Mutating a minibinder against a ubiquitin-like protease domain

A tryptophan on a target strand is the landmark of this site, offering a binder both a backbone to pair with and a broad ring to lean on. The target is a ubiquitin-like protease family profile domain-containing protein from Parnassius mnemosyne. All structures and outcomes here are computed predictions, and none has been tested by experiment.

Target sequence: MDTLDVQQHLKKIHPSLENNVYAANRLPMYTHVPTYIICNLDTDDKPGSHWVALYIDTNDVGQYFDSYGLSPVRYHLEFLKRNCKRWNWNVDRIQNEWTSVCGEYCLMYLLYKFQGCSIHSFTSIFTRNTLYNDILVDEMFRSYFIDNK

Starting binder: MTLREALKKIIKILKYKGIVPKRKYWYDGDGKLLSESVSPDYKKEKAEAVEFMSEGSLIVLLKIIIKVYKKK

Here is the predicted structure of the unmutated complex.
């Protein structure tokens, strides 16, 4: 899933979200809350590797979502430190090691946040079997973003 | 009873846990660890998640829950 695809899907959640896609080095210095961002781990001089999501509520409380369950580093960590009073991240990997569904996970995560769901609602239904998780997120994503149900 | 209502009951009856982080780590604006919290019961979160799923997604989740239950 490339940057244009992510933008088109974010627009389907809400038109105001369409441009909230960044390379790591293009994250804004400051942002208005609530914040909904999909960001690559790579800088804009690379083709892109992995998508993560950044959410900040109206109380400046942030959450970093990574389907691999890895903590934020470098640009993403500095963004959170700069814009959040406090923040957390999901510590458990839910995506299978060799699959390319990180964009789907990020878009579904932000959809749940935009609907006002609690921080664990989206992740609470996944298991330690990452192959099952990928099948579930693919169906969830296709149902909302592709099949328009 | 709808499929959604049935699935919420099945989750409770089969005690479907999913992945629920036992600890939540909070960091301040400087990136320092402020606190750890014990994660609460996620029953409400699972019900909330199921509320927004399509029927196709509910069927896939049901199949997953059955497979997880059978392996126990």
């Amino acid at each position: 899933m490339d940057t244009l695809d992510v933008q088109q899907h974010l627009k389907k959640i809400h038109p105001s979200l369409e441009n909230n896609v960044y390379a790591a080095n293009r994250l804004p210095m400051y942002t208005h809350v609530p914040t909904y961002i999909i960001c690559n781990l790579d800088t804009d001089d690379k083709p892109g590797s992995h998508w993560v999501a950044l959410y900040i509520d109206t109380n400046d409380v942030g959450q970093y979502f990574d389907s691999y369950g890895l903590s934020p580093v470098r640009y993403h960590l500095e963004f959170l430190k700069r814009n959040c009073k406090r923040w957390n991240w999901n510590v458990d990997r839910i995506q299978n090691e060799w699959t390319s569904v990180c964009g789907e996970y990020c878009l579904m995560y932000l959809l749940y946040k935009f609907q006002g769901c609690s921080i664990h609602s989206f992740t609470s239904i996944f298991t330690r079997n990452t192959l099952y998780n990928d099948i579930l997120v693919d169906e969830m994503f296709r149902s909302y973003f592709i099949d328009n149900k | 009873m709808t499929l959604r209502e049935a699935l919420k009951k099945i989750i409770k009856i089969l005690k479907y846990k999913g992945i629920v982080p036992k600890r939540k780590y909070w960091y301040d604006g400087d990136g320092k660890l402020l606190s750890e919290s014990v994660s609460p019961d996620y029953k409400k979160e699972k019900a909330e998640a199921v509320e927004f799923m399509s029927e196709g997604s509910l069927i896939v989740l049901l199949k997953i829950i059955i497979k997880v239950y059978k392996k126990k």

The 72-residue binder lays its first strand along that tryptophan, Trp87. Its second helix meets the target between Tyr112 and Ser124, and its third between Tyr132 and Met140. Mutations are always in the binder, and every residue numbered above 72 is the target's. Each mutant is compared with the parent, the best design so far.

1. A colleague wonders whether M53F+I64V binds better or more poorly than the parent; what is your opinion? Result: Far more poorly, the prediction says. In the parent, loop residue Met53 grazes target Tyr112, Ile125, Leu136 and Met140, while Ile64 on the third helix rests on Tyr132. The mutant has no reliable placement. A rigid ring may crowd the first spot, or valine may underfill the second.

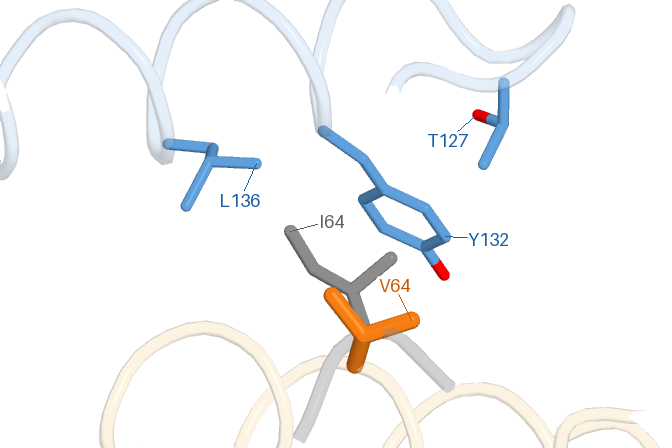
I64V is overlaid on the parent's pose, with the old side chain gray, the new one orange, and target Thr127, Tyr132 and Leu136 blue. Throughout, dashed lines are the polar contacts of just the one model drawn; the text follows the consensus of the predictions, so the two can differ.

2. Can you tell whether E45D+I64P affects binding? Result: It seems to: predicted binding weakens sharply. The parent's Glu45, on the second helix, lies against target His120 and Ser121, and aspartate has less reach. Proline lacks a backbone NH and could distort the helix facing Tyr132. With no dependable model of the complex, both explanations remain inferences.

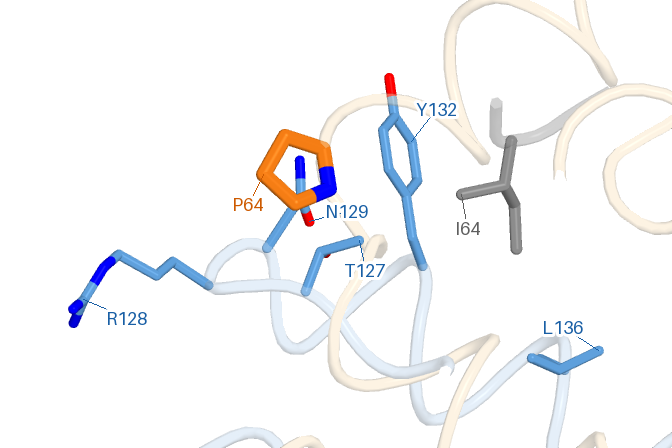
I64P is overlaid on the parent's pose near target Thr127, Tyr132 and Leu136.

3. If Y27L+S57Y were adopted, would it be worth keeping? Result: No, computed binding declines steeply. Binder Tyr27 pairs its backbone with target Trp87 and leans on Trp87 and Trp89, while Ser57 on the third helix hydrogen-bonds to the Met140 backbone. The mutant's position is uncertain. Leucine may cover the tryptophans poorly, and tyrosine may be too large to replace serine.

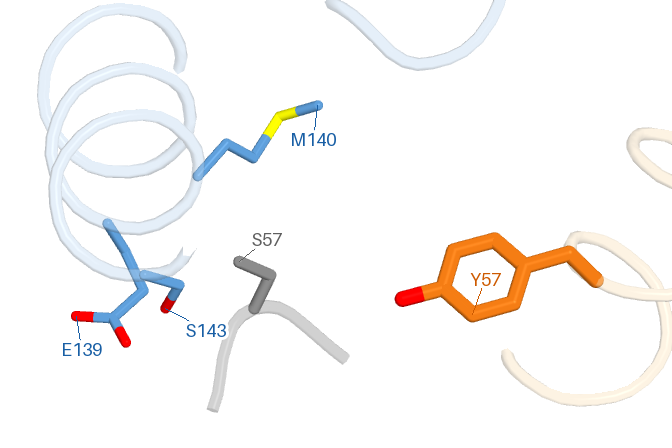
S57Y is superimposed on the parent's pose beside target Glu139, Met140 and Ser143.

4. What is the likely effect of G56Y+V68S? Result: A large predicted loss in binding. On the parent's third helix, Gly56 only brushes target Glu139 and Val68 has no lasting contact, so the contacts explain little. The mutant cannot be placed with confidence; added bulk or a less stable helix could be responsible.

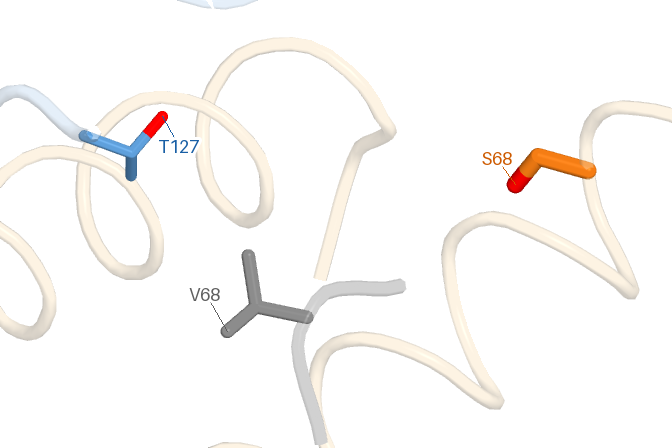
V68S is shown on the parent's pose with target Thr127.

5. Would D30L+A49Q strengthen the binder's grip? Result: No, it greatly weakens the modelled grip. The parent's loop residue Asp30 skims target Lys81, and Ala49 on the second helix hydrogen-bonds through its backbone to Tyr112. No trustworthy pose emerges for the mutant. Glutamine may not fit so close to the target, and leucine removes a negative charge near a lysine.

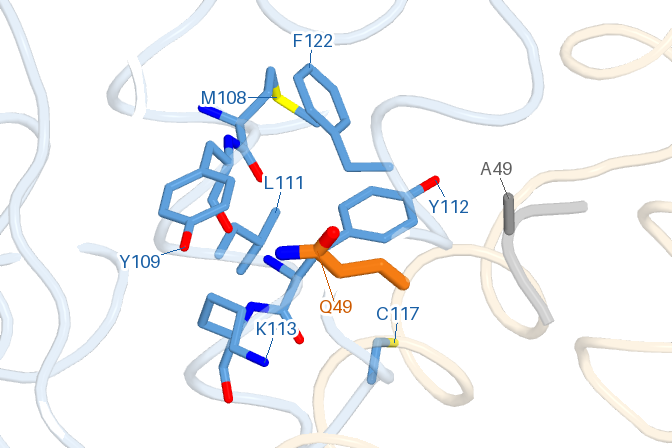
A49Q is overlaid on the parent's pose among target Tyr109, Tyr112, Cys117 and Phe122.

6. What impact does G29K+K46S have on binding strength? Result: Predicted strength increases, and this mutant becomes the parent. In the binder's loop, Gly29 pairs with the target Lys85 backbone, whereas Lys29 only grazes Lys81, Cys84 and Lys85. On the second helix, Ser46 replaces lysine's packing against target Ser124 with a hydrogen bond from its own backbone. Binder Ile19 and Val20 also gain contacts with Thr123 and Ser124, respectively. The smaller serine may allow a closer approach, but neither mutation is tested alone.

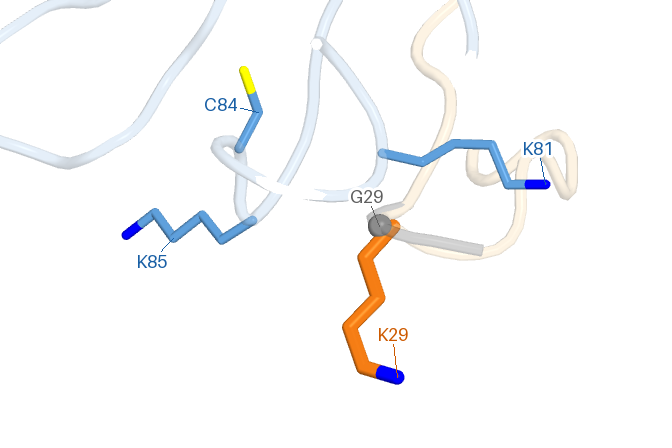
G29K is shown with target Lys81, Cys84 and Lys85.

7. Two colleagues disagree over whether F52I+S57D binds better or worse than the parent; what do you think? Result: It is predicted to bind far worse. Binder Phe52, on the second helix, nestles against target Tyr112, Gln115 and Cys117, a surface that branched isoleucine may cover less well. Aspartate brings a charge to where Ser57 meets nonpolar Met140. Either could matter, as the mutant finds no convincing position.

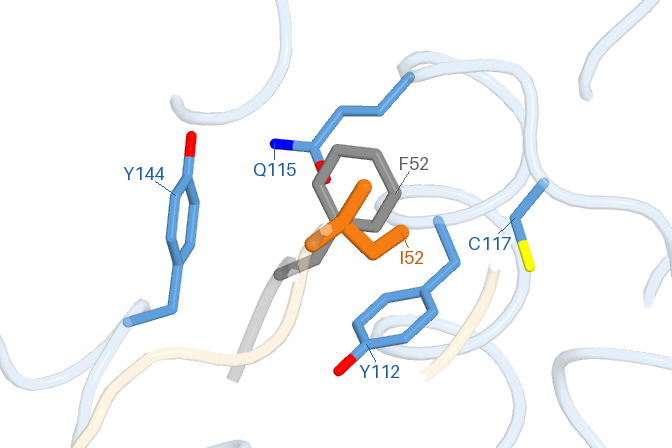
F52I is shown with target Tyr112, Gln115, Cys117 and Tyr144.

8. Does V20Y+L34E affect how the binder holds the target? Result: It seems to: computed binding improves, and both mutations are carried forward. Binder loop position 20 moves from target Ser124 to His120, whose ring may suit an aromatic partner. On the second strand, Leu34 lightly touches Arg86, and Glu34 lightly touches both Lys85 and Arg86. Charge attraction plausibly helps there, though the two contributions cannot be separated.

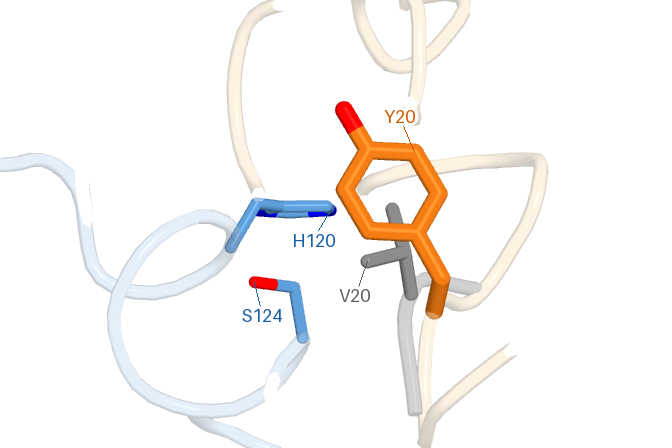
V20Y appears beside target His120 and Ser124.

9. Would E45Y+L61Y be worth keeping for binding purposes? Result: No, predicted binding declines. Binder Glu45 hydrogen-bonds to target Ser118 and Ser121, whereas Tyr45 simply rests against Ser118 and His120. On the third helix, Tyr61 keeps leucine's contacts with Ile125 and Leu136 and adds a hydrogen bond to the Ile125 backbone. Losing the bonds to the serines may outweigh that gain.

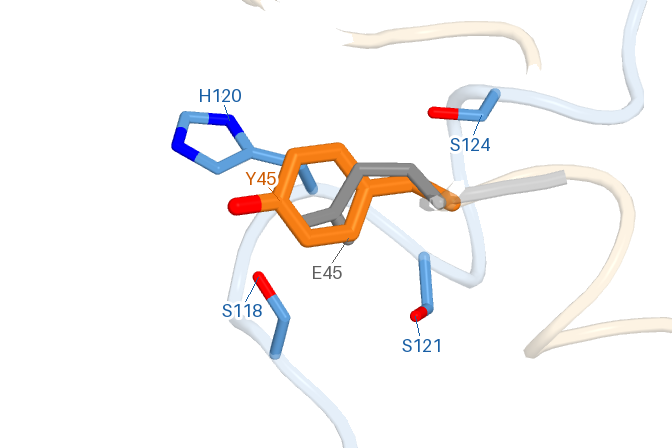
E45Y is shown with target Ser118, His120, Ser121 and Ser124.

10. What effect would you expect from Y25R+Y42F? Result: A large loss in modelled binding. On the binder's first strand, Tyr25 skims target Trp87 and Asn88, while Arg25 pairs with the Trp89 backbone and contacts Val91. On the second helix, Phe42 gives up tyrosine's hydrogen bond to the Ser124 backbone and most of its packing there. The missing hydroxyl is a reasonable suspect, but it is not isolated.

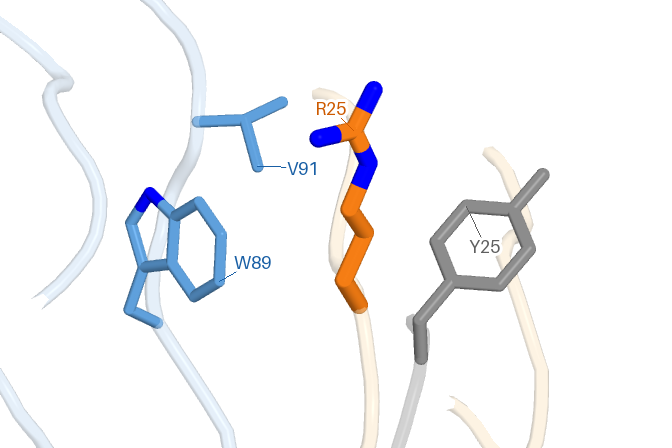
Y25R appears with target Trp89 and Val91.

11. Would G18Q+F52N tighten the binder's hold? Result: No, the predicted hold is much weaker. Binder loop position 18 makes only glancing contacts as either residue. Asn52 still meets target Tyr112 but loses Gln115 and Cys117, suggesting that a small polar side chain cannot stand in for the ring. Losing glycine's flexibility may also cost something.

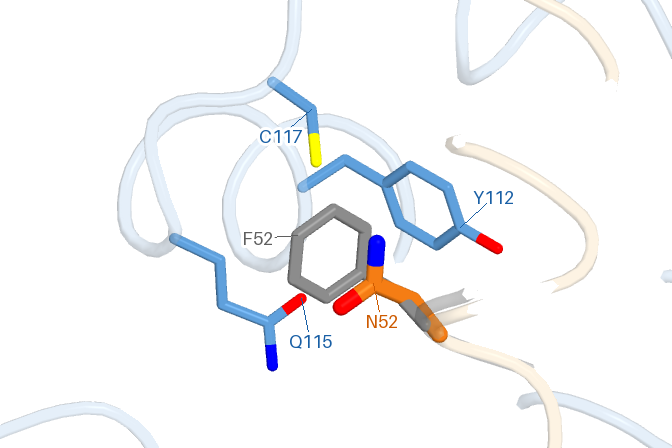
F52N is shown against target Tyr112, Gln115 and Cys117.

12. Can you identify the impact of I19T+Y27F on binding strength? Result: Computed strength decreases greatly. The parent's loop residue Ile19 sits among target Asp92, Ile94, Thr123, Phe126, Thr127 and Arg128, and threonine offers less nonpolar surface. Phe27 keeps a ring for Trp87 and Trp89 but drops the hydroxyl. The mutant has no reliable pose, so the cause stays open.

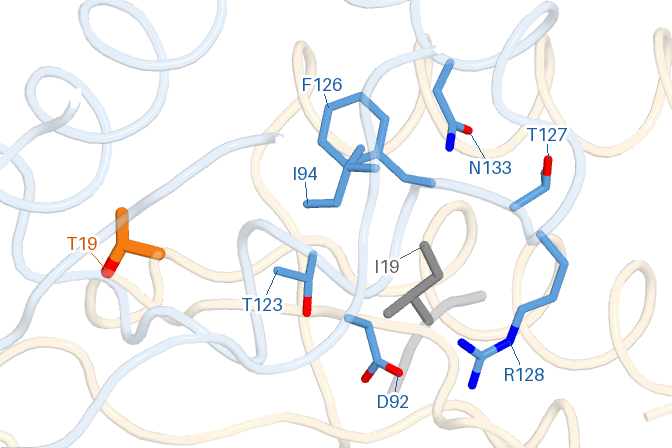
I19T is overlaid on the parent's pose among target Asp92, Ile94, Thr123, Phe126 and Arg128.

13. A colleague asks whether E48A+I64V binds more or less strongly than the parent; how would you answer? Result: Far less strongly, by prediction. On the binder's second helix, Glu48 lies against target Cys117, while Ala48 merely brushes Ser121. Val64 contacts Leu136 in place of Tyr132, and binder Met53 and Leu61 both lose their packing against Ile125. Shortening these side chains may loosen both helices on the target.

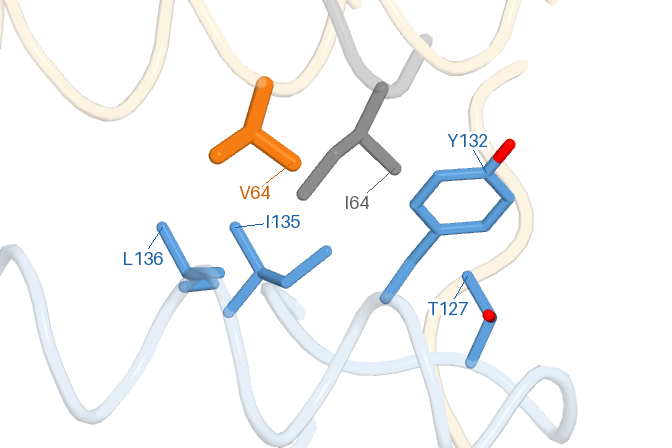
I64V is shown with target Thr127, Tyr132, Ile135 and Leu136.

14. Does Y27L+F52I make a difference to binding? Result: It seems to: predicted binding weakens severely. The binder gives up the ring facing target Trp87 and Trp89 along with the ring facing Tyr112, and no credible pose remains. Each mutation has already appeared in a poor mutant, which suggests that these surfaces prefer flat aromatics to branched side chains.

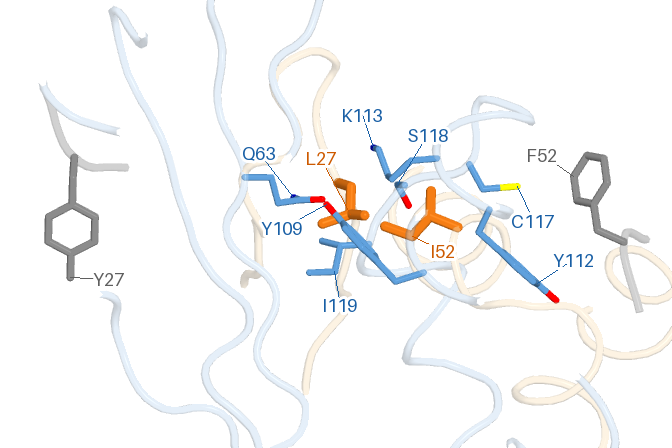
Y27L+F52I is superimposed on the parent's pose near target Gln63, Tyr109, Tyr112, Cys117 and Ile119.

15. If K24R+L61I were adopted, would it earn its place? Result: No, modelled binding declines. On the binder's first strand, Arg24 keeps lysine's contacts with target Asn88 and His120, hydrogen-bonds to Asn88, and reaches Trp89, Asn90 and Ile119. However, Ile61 keeps Leu136 but loses Ile125, and binder Ile19 loses its backbone bond to Thr123. These losses may count for more than arginine's wider reach.

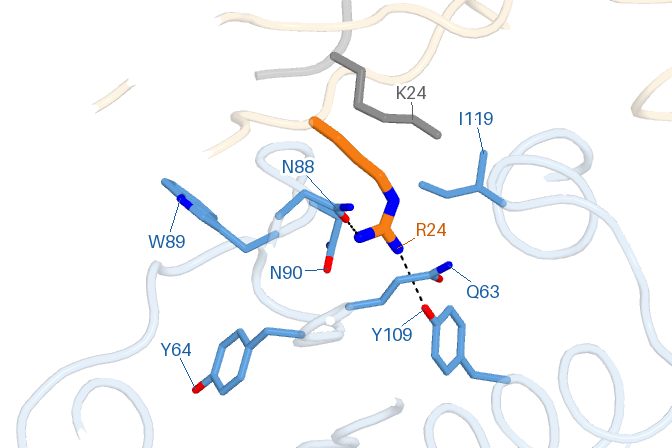
K24R is shown with target Asn88, Trp89, Asn90 and Ile119.

16. What is D28V+K29E likely to do? Result: No real change in binding is predicted, so the parent stays. Binder Asp28 already bonds through its backbone to target Trp87; Val28 pairs backbone to backbone with it and lies against Trp87 and Trp89. Glu29 exchanges lysine's faint contacts for packing against Arg86. The pose shifts and contacts around binder Ile19 rearrange, so gains and losses may cancel.

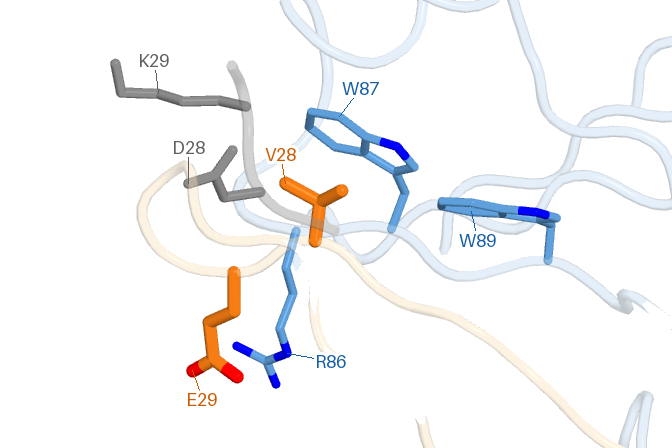
D28V+K29E is shown with target Arg86, Trp87 and Trp89, the parent overlaid on the new pose.

17. Would I19L+K24L strengthen the binder's grip? Result: Yes, it strengthens predicted binding, and both mutations are kept. Binder Leu19 trades isoleucine's broad contacts for target Ile125 and Thr127, while the backbones of binder Lys17 and Gly18 gain hydrogen bonds to Arg128. Leu24 retains Asn88 and His120 and adds Asn90 and Ile119. Arg24 reaches those too, so any benefit at this position may come from leucine's nonpolar character. The resettled loop could equally be responsible.

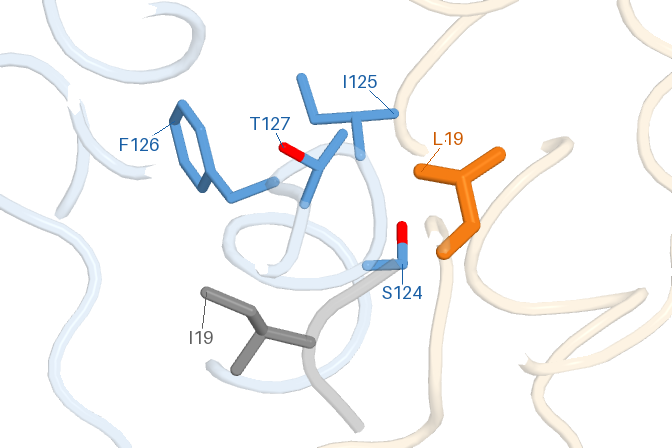
I19L is shown with target Ser124, Ile125, Phe126 and Thr127, the parent overlaid on the new pose.

The best design is mutant 17, which carries I19L+V20Y+K24L+G29K+L34E+K46S. It is predicted to bind far better than the starting binder, and its interface is modelled with confidence.

Final binder: MTLREALKKIIKILKYKGLYPKRLYWYDKDGKLESESVSPDYKKESAEAVEFMSEGSLIVLLKIIIKVYKKK

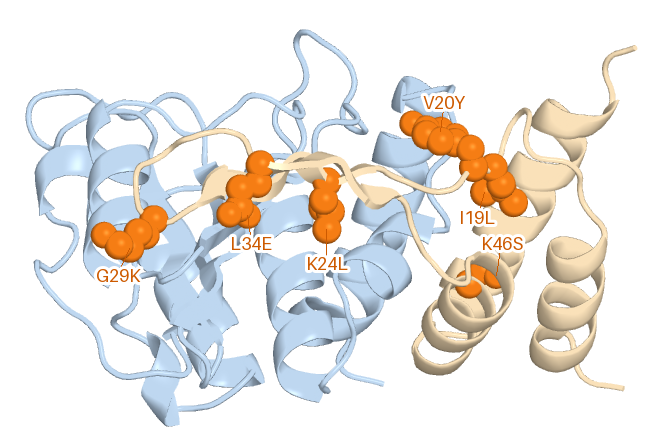
The whole final complex shows the target in pale blue and the binder in pale orange, with side chains that differ from the start as orange spheres.

The predictions favor a binder that pairs its first strand with target Trp87, Trp89 and Val91, with Tyr27 covering the tryptophans. Nearby they favor nonpolar Leu24 toward target Ile119 and acidic Glu34, which forms a salt bridge with Arg86 in the final complex. In the loop before the first strand, they favor hydrophobic Leu19 and aromatic Tyr20 against target Thr127, with the neighboring backbone bonded to Arg128.

On the binder's helices, the predictions favor Tyr42 and a small Ser46 near target Ser124, glutamates at 45 and 48 near His120 and Ser121, and a compact Ala49 and aromatic Phe52 at Tyr112. Leu61 and Ile64 supply nonpolar cover for target Ile125, Tyr132 and Leu136. The predictions disfavor removing the rings at binder positions 27 and 52, shortening 48 or 64, putting proline in the third helix, and adding bulk at 49, 56 or 57. Because every mutant carries two mutations, each preference for a single position remains an inference.